# Mutating a minibinder against a Bacillales hydrolase

The target, a Bacillales hydrolase or one domain of it: MKNDCNKCDKPNKHHEKDSNSCKGCICDQLRRLQVQTEVDVFLSGGNVLEDVVFINLDQNNCCAFFNDPTTEPGSTLIIDCQFIQAIRIEAD

The starting 88-residue minibinder: SNLDRKIRELASESISIVEELAEEEEYRRRLTPEGKERMIEILRKAKEGKVNYDEDVPELFSIAAKVLNRELLELLNELQDVLYEAQQ

A model of the two together, with the target as the first chain:
């Protein structure tokens, strides 16, 4: 009765896209990052967001929220964590 | 349900903190009357089971990111997880 080919899917065990999980090392690092950690965010095209504050990662849609404190009050930045090239965690 | 109760408790606690922050000098520039009203409106929708996760949660965090209060952000992060689970 059942789908006897369940084991035939071993080469396709990468079902993370079906779980709506965000793939990539940056997404994994943001998932573990403490709220309000100061970071630099490197984006494609040479864009660097310096000294932004990490707020939240929504792992269900990969939206990472940051506060950019260059204005008063700071701007809200929303970035797909899969588009981030690198992060630098600032050492104090 | 337990999820509904958790949502009401987290949202109520978040509302209390938002109201508290609105009275503090440190947050006057980061939490506008408009932002306060919008956050409370979304949190009340969550208590009533009427939140639209894809539209309301991003708006809630867009405002919360400007407020930049750790206690509130931790509550809202927990609320986000429970709201997502409740909508499955």
């Amino acid at each position: 009765m059942k789908n006897d080919c369940n084991k035939c899917d071993k080469p396709n065990k990468h079902h993370e896209k079906d779980s709506n999980s965000c793939k990539g090392c940056i997404c994994d690092q943001l998932r573990r990052l403490q709220v309000q950690t100061e970071v630099d965010v490197f984006l494609s095209g040479g864009n660097v967001l310096e000294d932004v504050v990490f707020i939240n990662l929504d792992q269900n849609n990969c939206c990472a929220f940051f506060n950019d404190p260059t204005t008063e009050p700071g701007s809200t930045l929303i970035i797909d964590c899969q588009f981030i090239q690198a992060i630098r965690i600032e050492a104090d | 349900s337990n999820l509904d109760r958790k949502i009401r408790e987290l949202a109520s606690e978040s509302i209390s903190i938002v109201e508290e922050l609105a009275e503090e000098e440190e947050y006057r520039r980061r939490l506008t009357p408009e932002g306060k009203e919008r956050m409370i409106e979304i949190l009340r929708k969550a208590k009533e089971g009427k939140v639209n996760y894809d539209e309301d949660v991003p708006e809630l965090f867009s405002i919360a990111a400007k407020v930049l209060n750790r206690e509130l952000l931790e509550l809202l992060n927990e609320l986000q997880d429970v709201l997502y689970e409740a909508q499955q």

The site spans target strands carrying Q36, I55, N56, F65, N67 and T76, and loops carrying V35, N60 and P73. The binder meets it mainly through helices 4 and 5 and their connecting loop. All structures and effects described here come from prediction, not measurement.

Each variant is made from, and compared with, the working design, the best so far. Residues belong to the binder unless marked as the target's.

## K66->H/L68->Q

Q: What does K66->H/L68->Q do where helix 4 meets the loop?

A: Computed binding drops sharply. K66 only grazes the target, but L68 rests against target Q36, V53 and N67. The variant has no reliable placement, and neither mutation can be singled out.

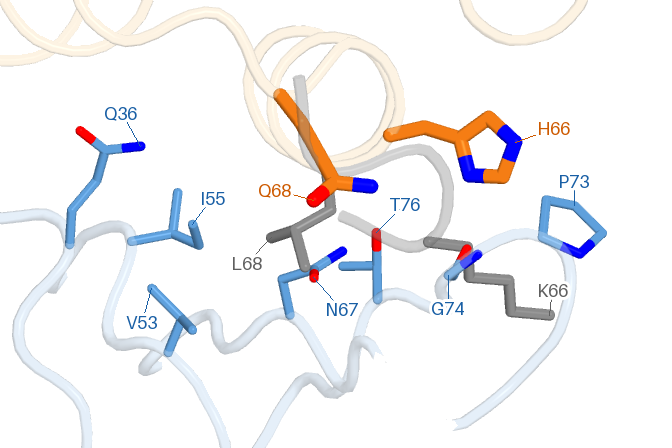
K66->H/L68->Q near target Q36 and N67, with old side chains gray, new ones orange and target residues blue. The close-ups each come from a single predicted structure, whose polar contacts are dashed; a bond that most other predictions lack is treated as absent in the text.

## Y53->K/Y84->T

Q: How does replacing two tyrosines, Y53->K/Y84->T, fare?

A: Computed binding is about level, and the working design stays. Y53 brushes target D58 and N60, and Y84 leans on the latter. Neither replacement keeps a steady contact, so these contacts seem dispensable.

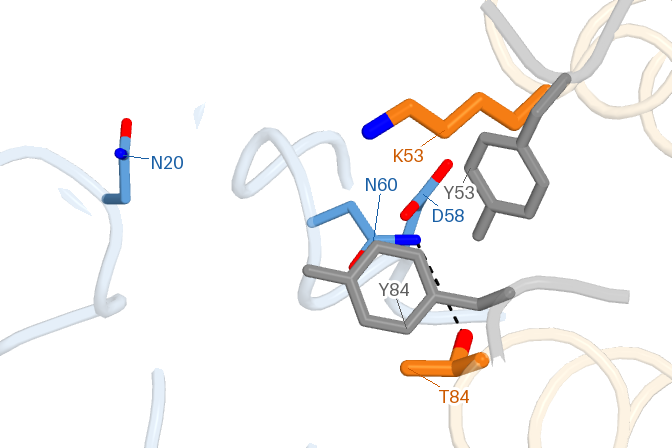
Y53->K/Y84->T near target D58 and N60.

## K66->Y

Q: What follows from K66->Y alone?

A: The calculation strongly disfavors it. Lysine only skims target N67, G74 and T76, so its contacts hardly explain this. A rigid ring may fit poorly, or the charge may matter.

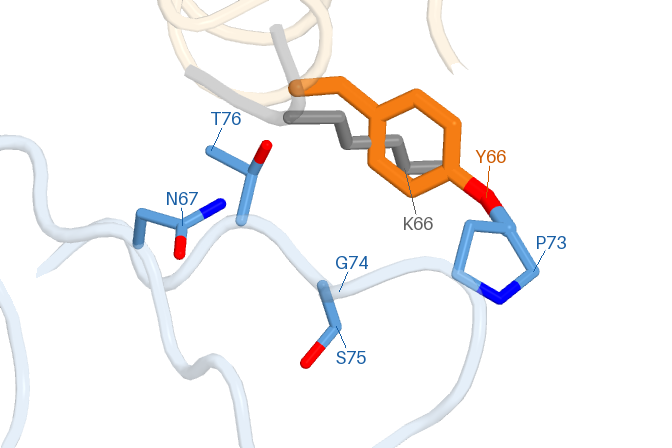
K66->Y near target N67, G74 and T76.

## L68->V/R70->Y

Q: What about L68->V/R70->Y, in the loop and helix 5?

A: The pair is expected to hurt badly. Both original residues lie against target Q36, and R70 hydrogen-bonds to the target's V35 backbone. Valine's shorter reach or the loss of arginine's donors could be responsible.

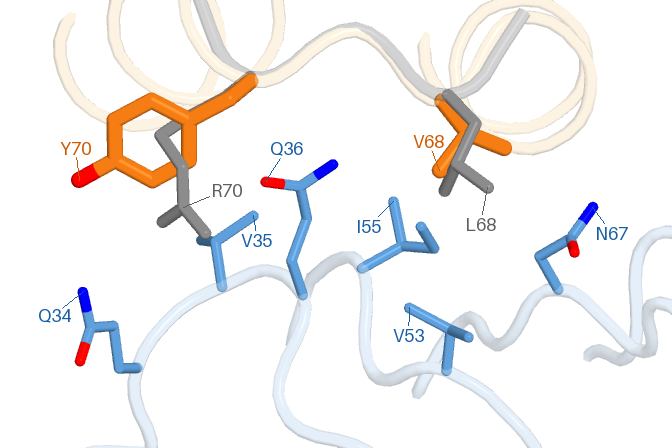
L68->V/R70->Y near target V35, Q36 and V53.

## R30->M

Q: Does R30->M in helix 2 matter?

A: Computed binding goes down. R30 rests on target P73, while the methionine variant cannot be placed with confidence. Length alone apparently does not replace arginine's charged tip.

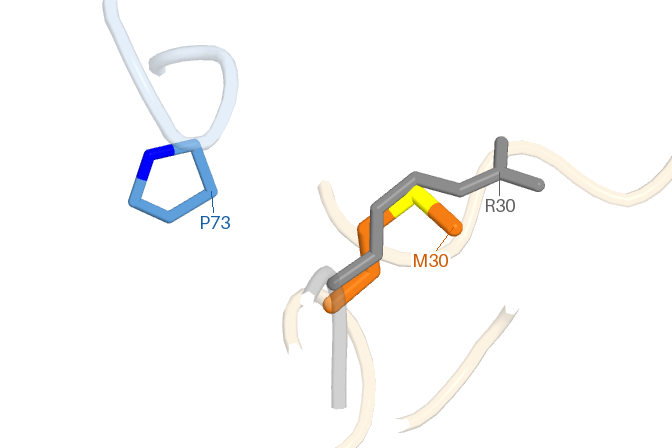
R30->M beside target P73.

## R30->W/F61->S

Q: How does R30->W/F61->S compare?

A: It is far less likely to bind, by the model. F61 in helix 4 covers target N56 and F65, which little serine probably cannot do. Tryptophan near target P73 may also cost something.

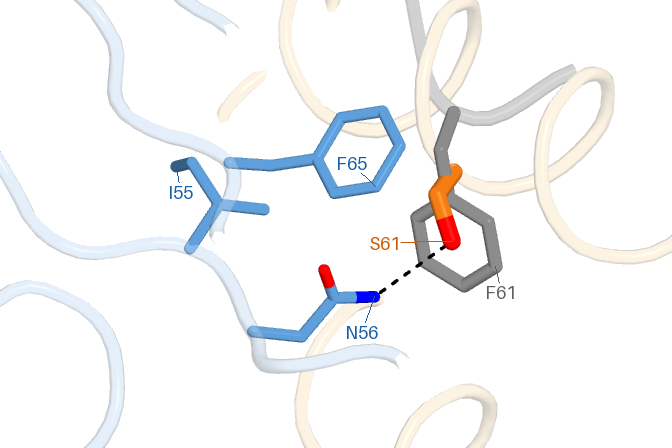
F61->S near target I55, N56 and F65.

## A65->Q/N77->E

Q: What comes of A65->Q/N77->E?

A: Computed binding falls steeply. A65 nestles against target I55 and T76, its backbone hydrogen-bonded to target N67, so glutamine may be too large. N77 makes only glancing contact, though the new charge could contribute.

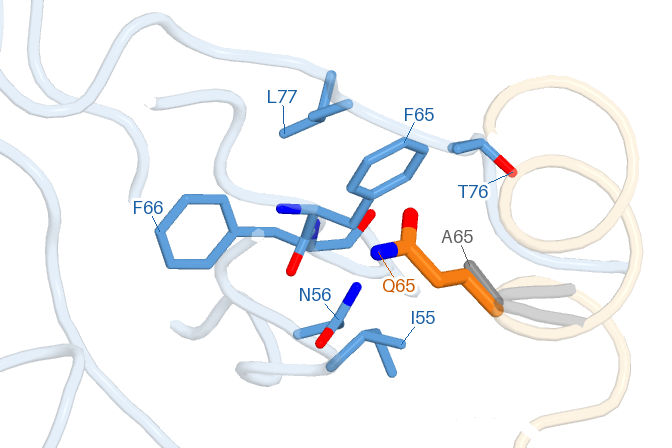
A65->Q, laid onto the earlier design's pose, near target I55 and T76.

## E59->D

Q: What does shortening an acid, E59->D, do?

A: The calculation is essentially indifferent, and E59 stays. Neither side chain at this helix 4 position touches the target consistently.

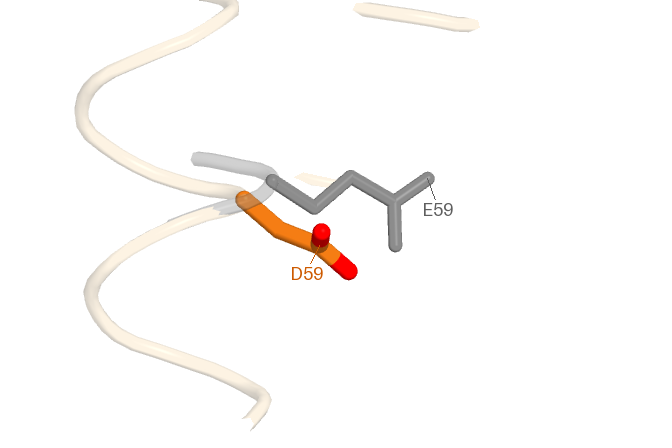
E59->D, with no target residue close enough to draw.

## L68->T

Q: How does the loop take L68->T?

A: The mutation is expected to hurt. Threonine keeps the backbone hydrogen bond to target Q36 and contact with target N67, but loses packing against target Q36 and V53. A new backbone bond from R70 to target Q36 apparently cannot compensate.

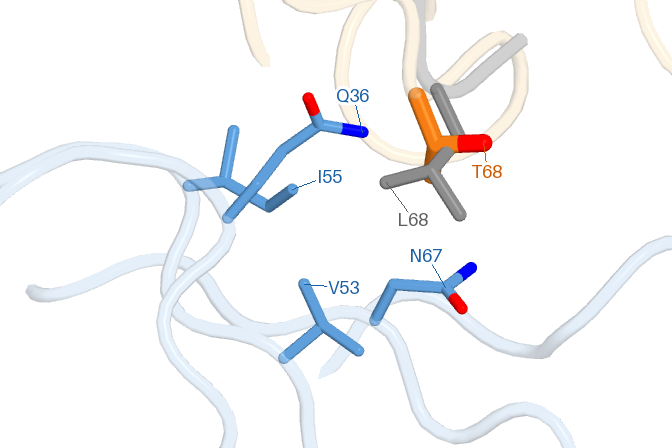
L68->T near target Q36, V53 and N67.

## A65->Q/Y84->H

Q: What happens with A65->Q/Y84->H?

A: It is heavily disfavored by the calculation. Y84 gave up its contact with target N60 earlier at no evident cost, so suspicion falls on glutamine crowding target I55 and T76, though no variant isolates it.

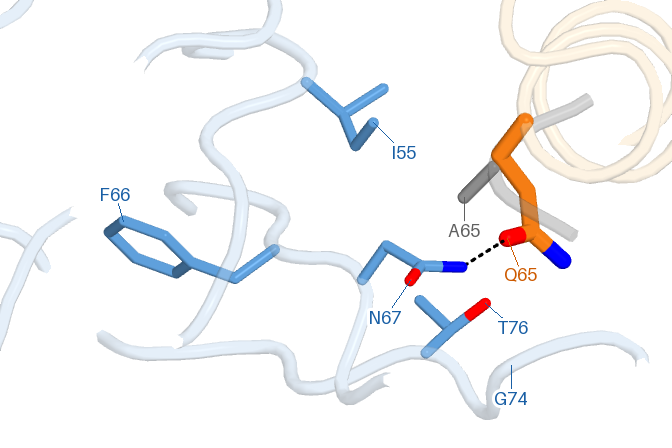
A65->Q near target I55, N67 and T76.

## F61->M/Q80->N

Q: Where does F61->M/Q80->N lead?

A: Binding is less likely, by the model. Methionine lacks the ring that meets target F65, and asparagine may be too short for Q80's hydrogen bond to target N56. Without a dependable pose, both remain guesses.

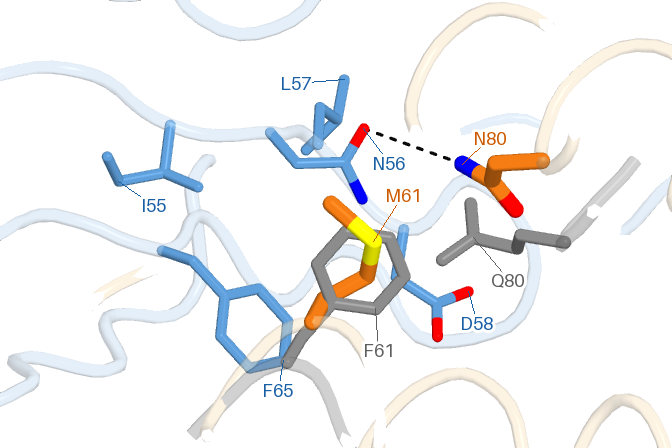
F61->M/Q80->N near target N56 and F65.

## R70->Q/L73->Y

Q: How does helix 5 respond to R70->Q/L73->Y?

A: Computed binding plunges. L73 fits against the target's nonpolar V35 and I55, where tyrosine may be too bulky. R70's bond to the target backbone may also be lost.

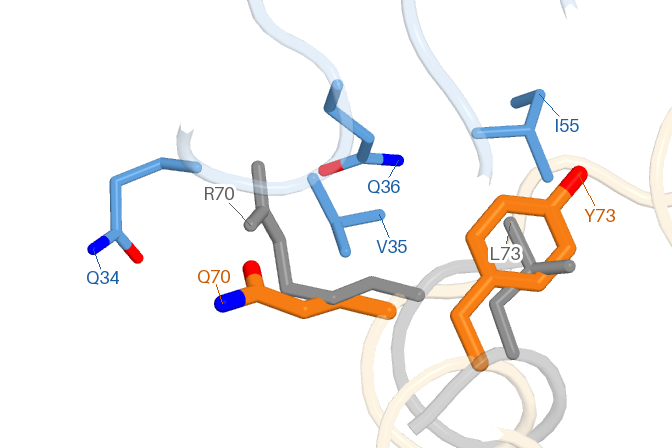
R70->Q/L73->Y near target V35, Q36 and I55.

## N77->R

Q: What is the effect of N77->R in helix 5?

A: It is expected to help greatly, and joins the working design. Asparagine scarcely reaches the target. Arginine lies along target V35, F54 and N56, hydrogen-bonding to target N56 and the target's L33 backbone. Its long stem and polar tip seem to suit this mixed surface.

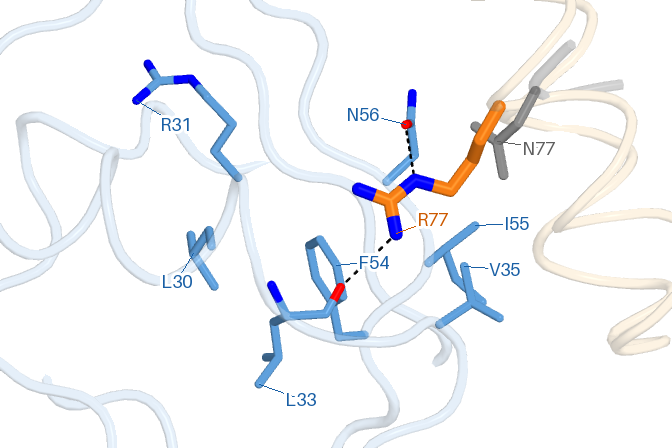
N77->R near target L33, V35, F54 and N56.

## L73->I/E74->Y

Q: What do the neighboring mutations L73->I/E74->Y do?

A: Computed binding goes up, and both are kept. Isoleucine preserves contact with target V35 and I55, while tyrosine settles onto that valine, which glutamate only grazed. Y53 replaces D54 in bonding to target N60, and R77 loses its bond to target L33. Better nonpolar packing may explain the gain.

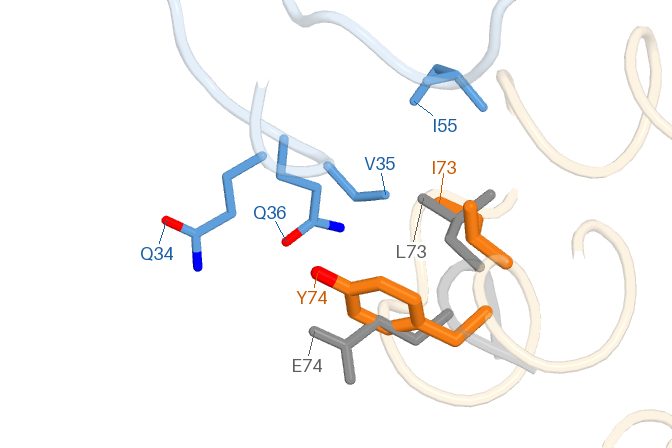
L73->I/E74->Y near target V35 and I55.

## S62->A/Y74->E

Q: What if S62->A accompanies the reversal Y74->E?

A: Computed binding hardly moves, and neither is adopted. Position 62 bonds to target T76 through its backbone, which alanine preserves. Position 74 loses its hold on target V35, and D54 takes back target N60 from Y53. This hints that I73 mattered more in the previous gain.

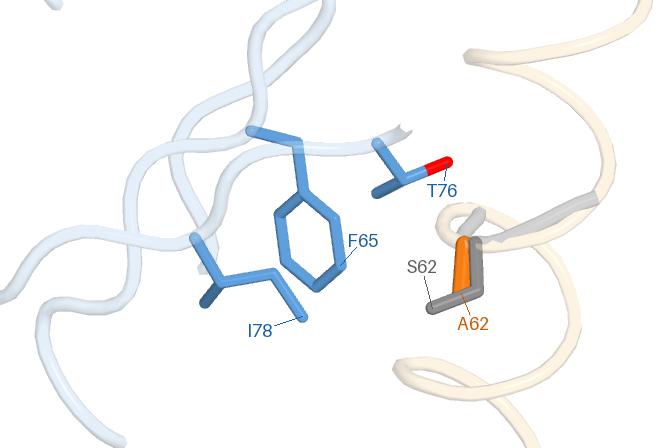
S62->A near target F65, T76 and I78.

## A65->S/R77->V

Q: How does A65->S/R77->V turn out?

A: The model finds binding much less likely. Valine cannot reproduce arginine's side-chain hydrogen bond to target N56, and serine would bring a hydroxyl near nonpolar target I55. Either could be costly.

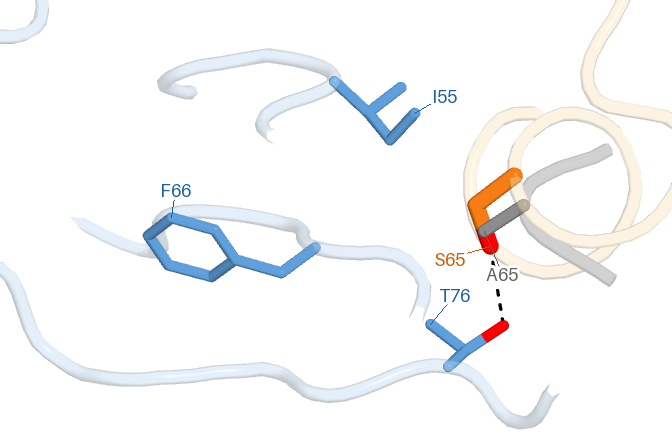
A65->S near target I55 and T76.

## L68->D/R77->V

Q: And L68->D/R77->V?

A: The calculation strongly disfavors it. Aspartate puts a charge where leucine meets target N67, and valine lacks arginine's reach toward target V35 and N56. R77->V recurs in two large losses, but is never tested alone.

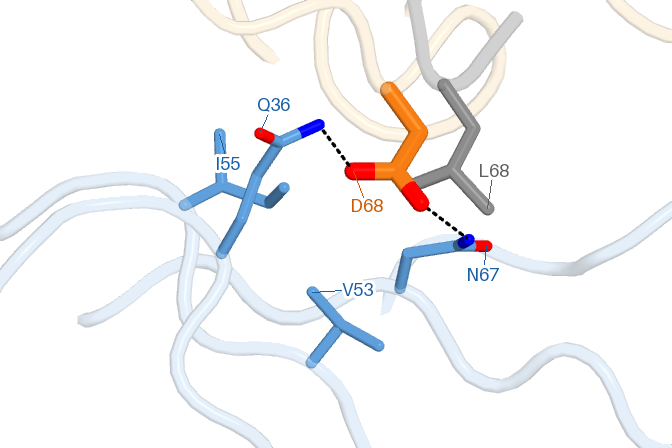
L68->D near target Q36 and N67.

## P58->M/L68->N

Q: What results from P58->M/L68->N?

A: The calculation favors it, and both carry forward. Proline in helix 4 only brushes target F65, whereas methionine spreads over the target's nonpolar C63, F65 and I78. Asparagine keeps leucine's contacts and adds a hydrogen bond to target Q36. The binder also shifts, and K66 gains a backbone bond to target T76. Either mutation could drive the gain.

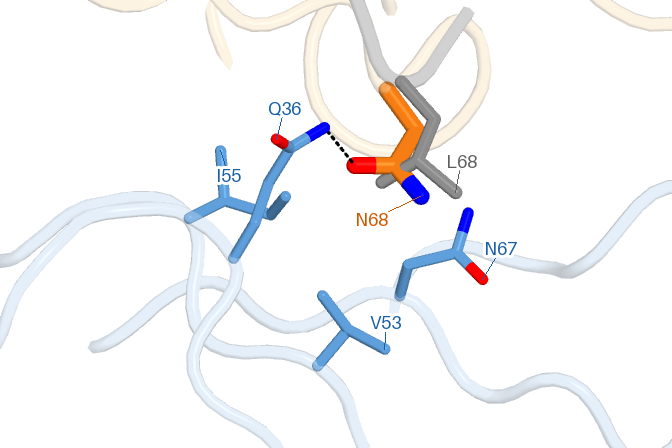
L68->N near target Q36 and N67.

## I73->M

Q: Does one nonpolar residue for another, I73->M, make a difference?

A: It is expected to hurt severely. Isoleucine sits on target V35 and I55, while the variant has no trustworthy pose. Since leucine also fits, this spot may need a compact, branched side chain.

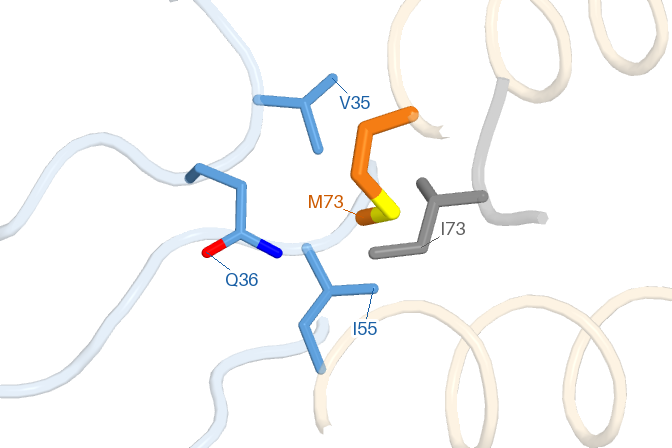
I73->M near target V35 and I55.

## The resulting design

The best design overall: SNLDRKIRELASESISIVEELAEEEEYRRRLTPEGKERMIEILRKAKEGKVNYDEDVMELFSIAAKVNNRELIYLLRELQDVLYEAQQ

It carries P58->M/L68->N/L73->I/E74->Y/N77->R and is predicted to be far more likely to bind than the start, with a confidently modelled interface.

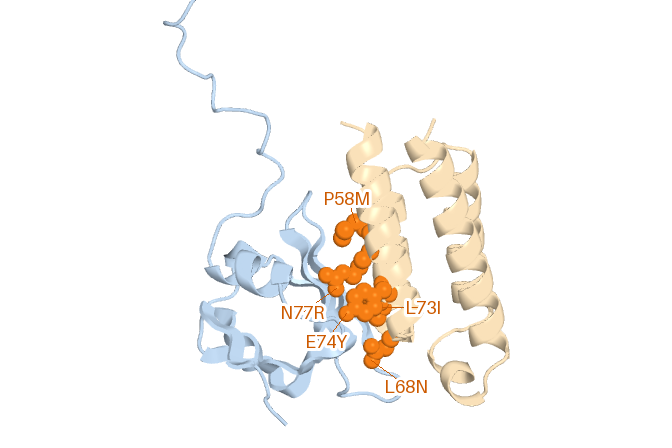
The whole final complex, with the target pale blue, the binder pale orange and mutated side chains as orange spheres.

## What this target wants

The predictions favor closely fitted nonpolar side chains: small A65 against target I55 and T76, branched I73 against target V35 and I55, and probably F61 and M58 around target F65. Among polar contacts, the clearest gain is R77 reaching target N56. Position 68 appears to need either leucine's packing or asparagine's extra hydrogen bond to target Q36.

They also favor retaining R30, K66 and probably R70, while positions 53, 59, 62, 74 and 84 look tolerant. They disfavor methionine at 30 or 73, tyrosine at 66 and threonine at 68. Paired mutations further suggest avoiding anything larger than alanine at 65, or a short side chain at 61 or 77.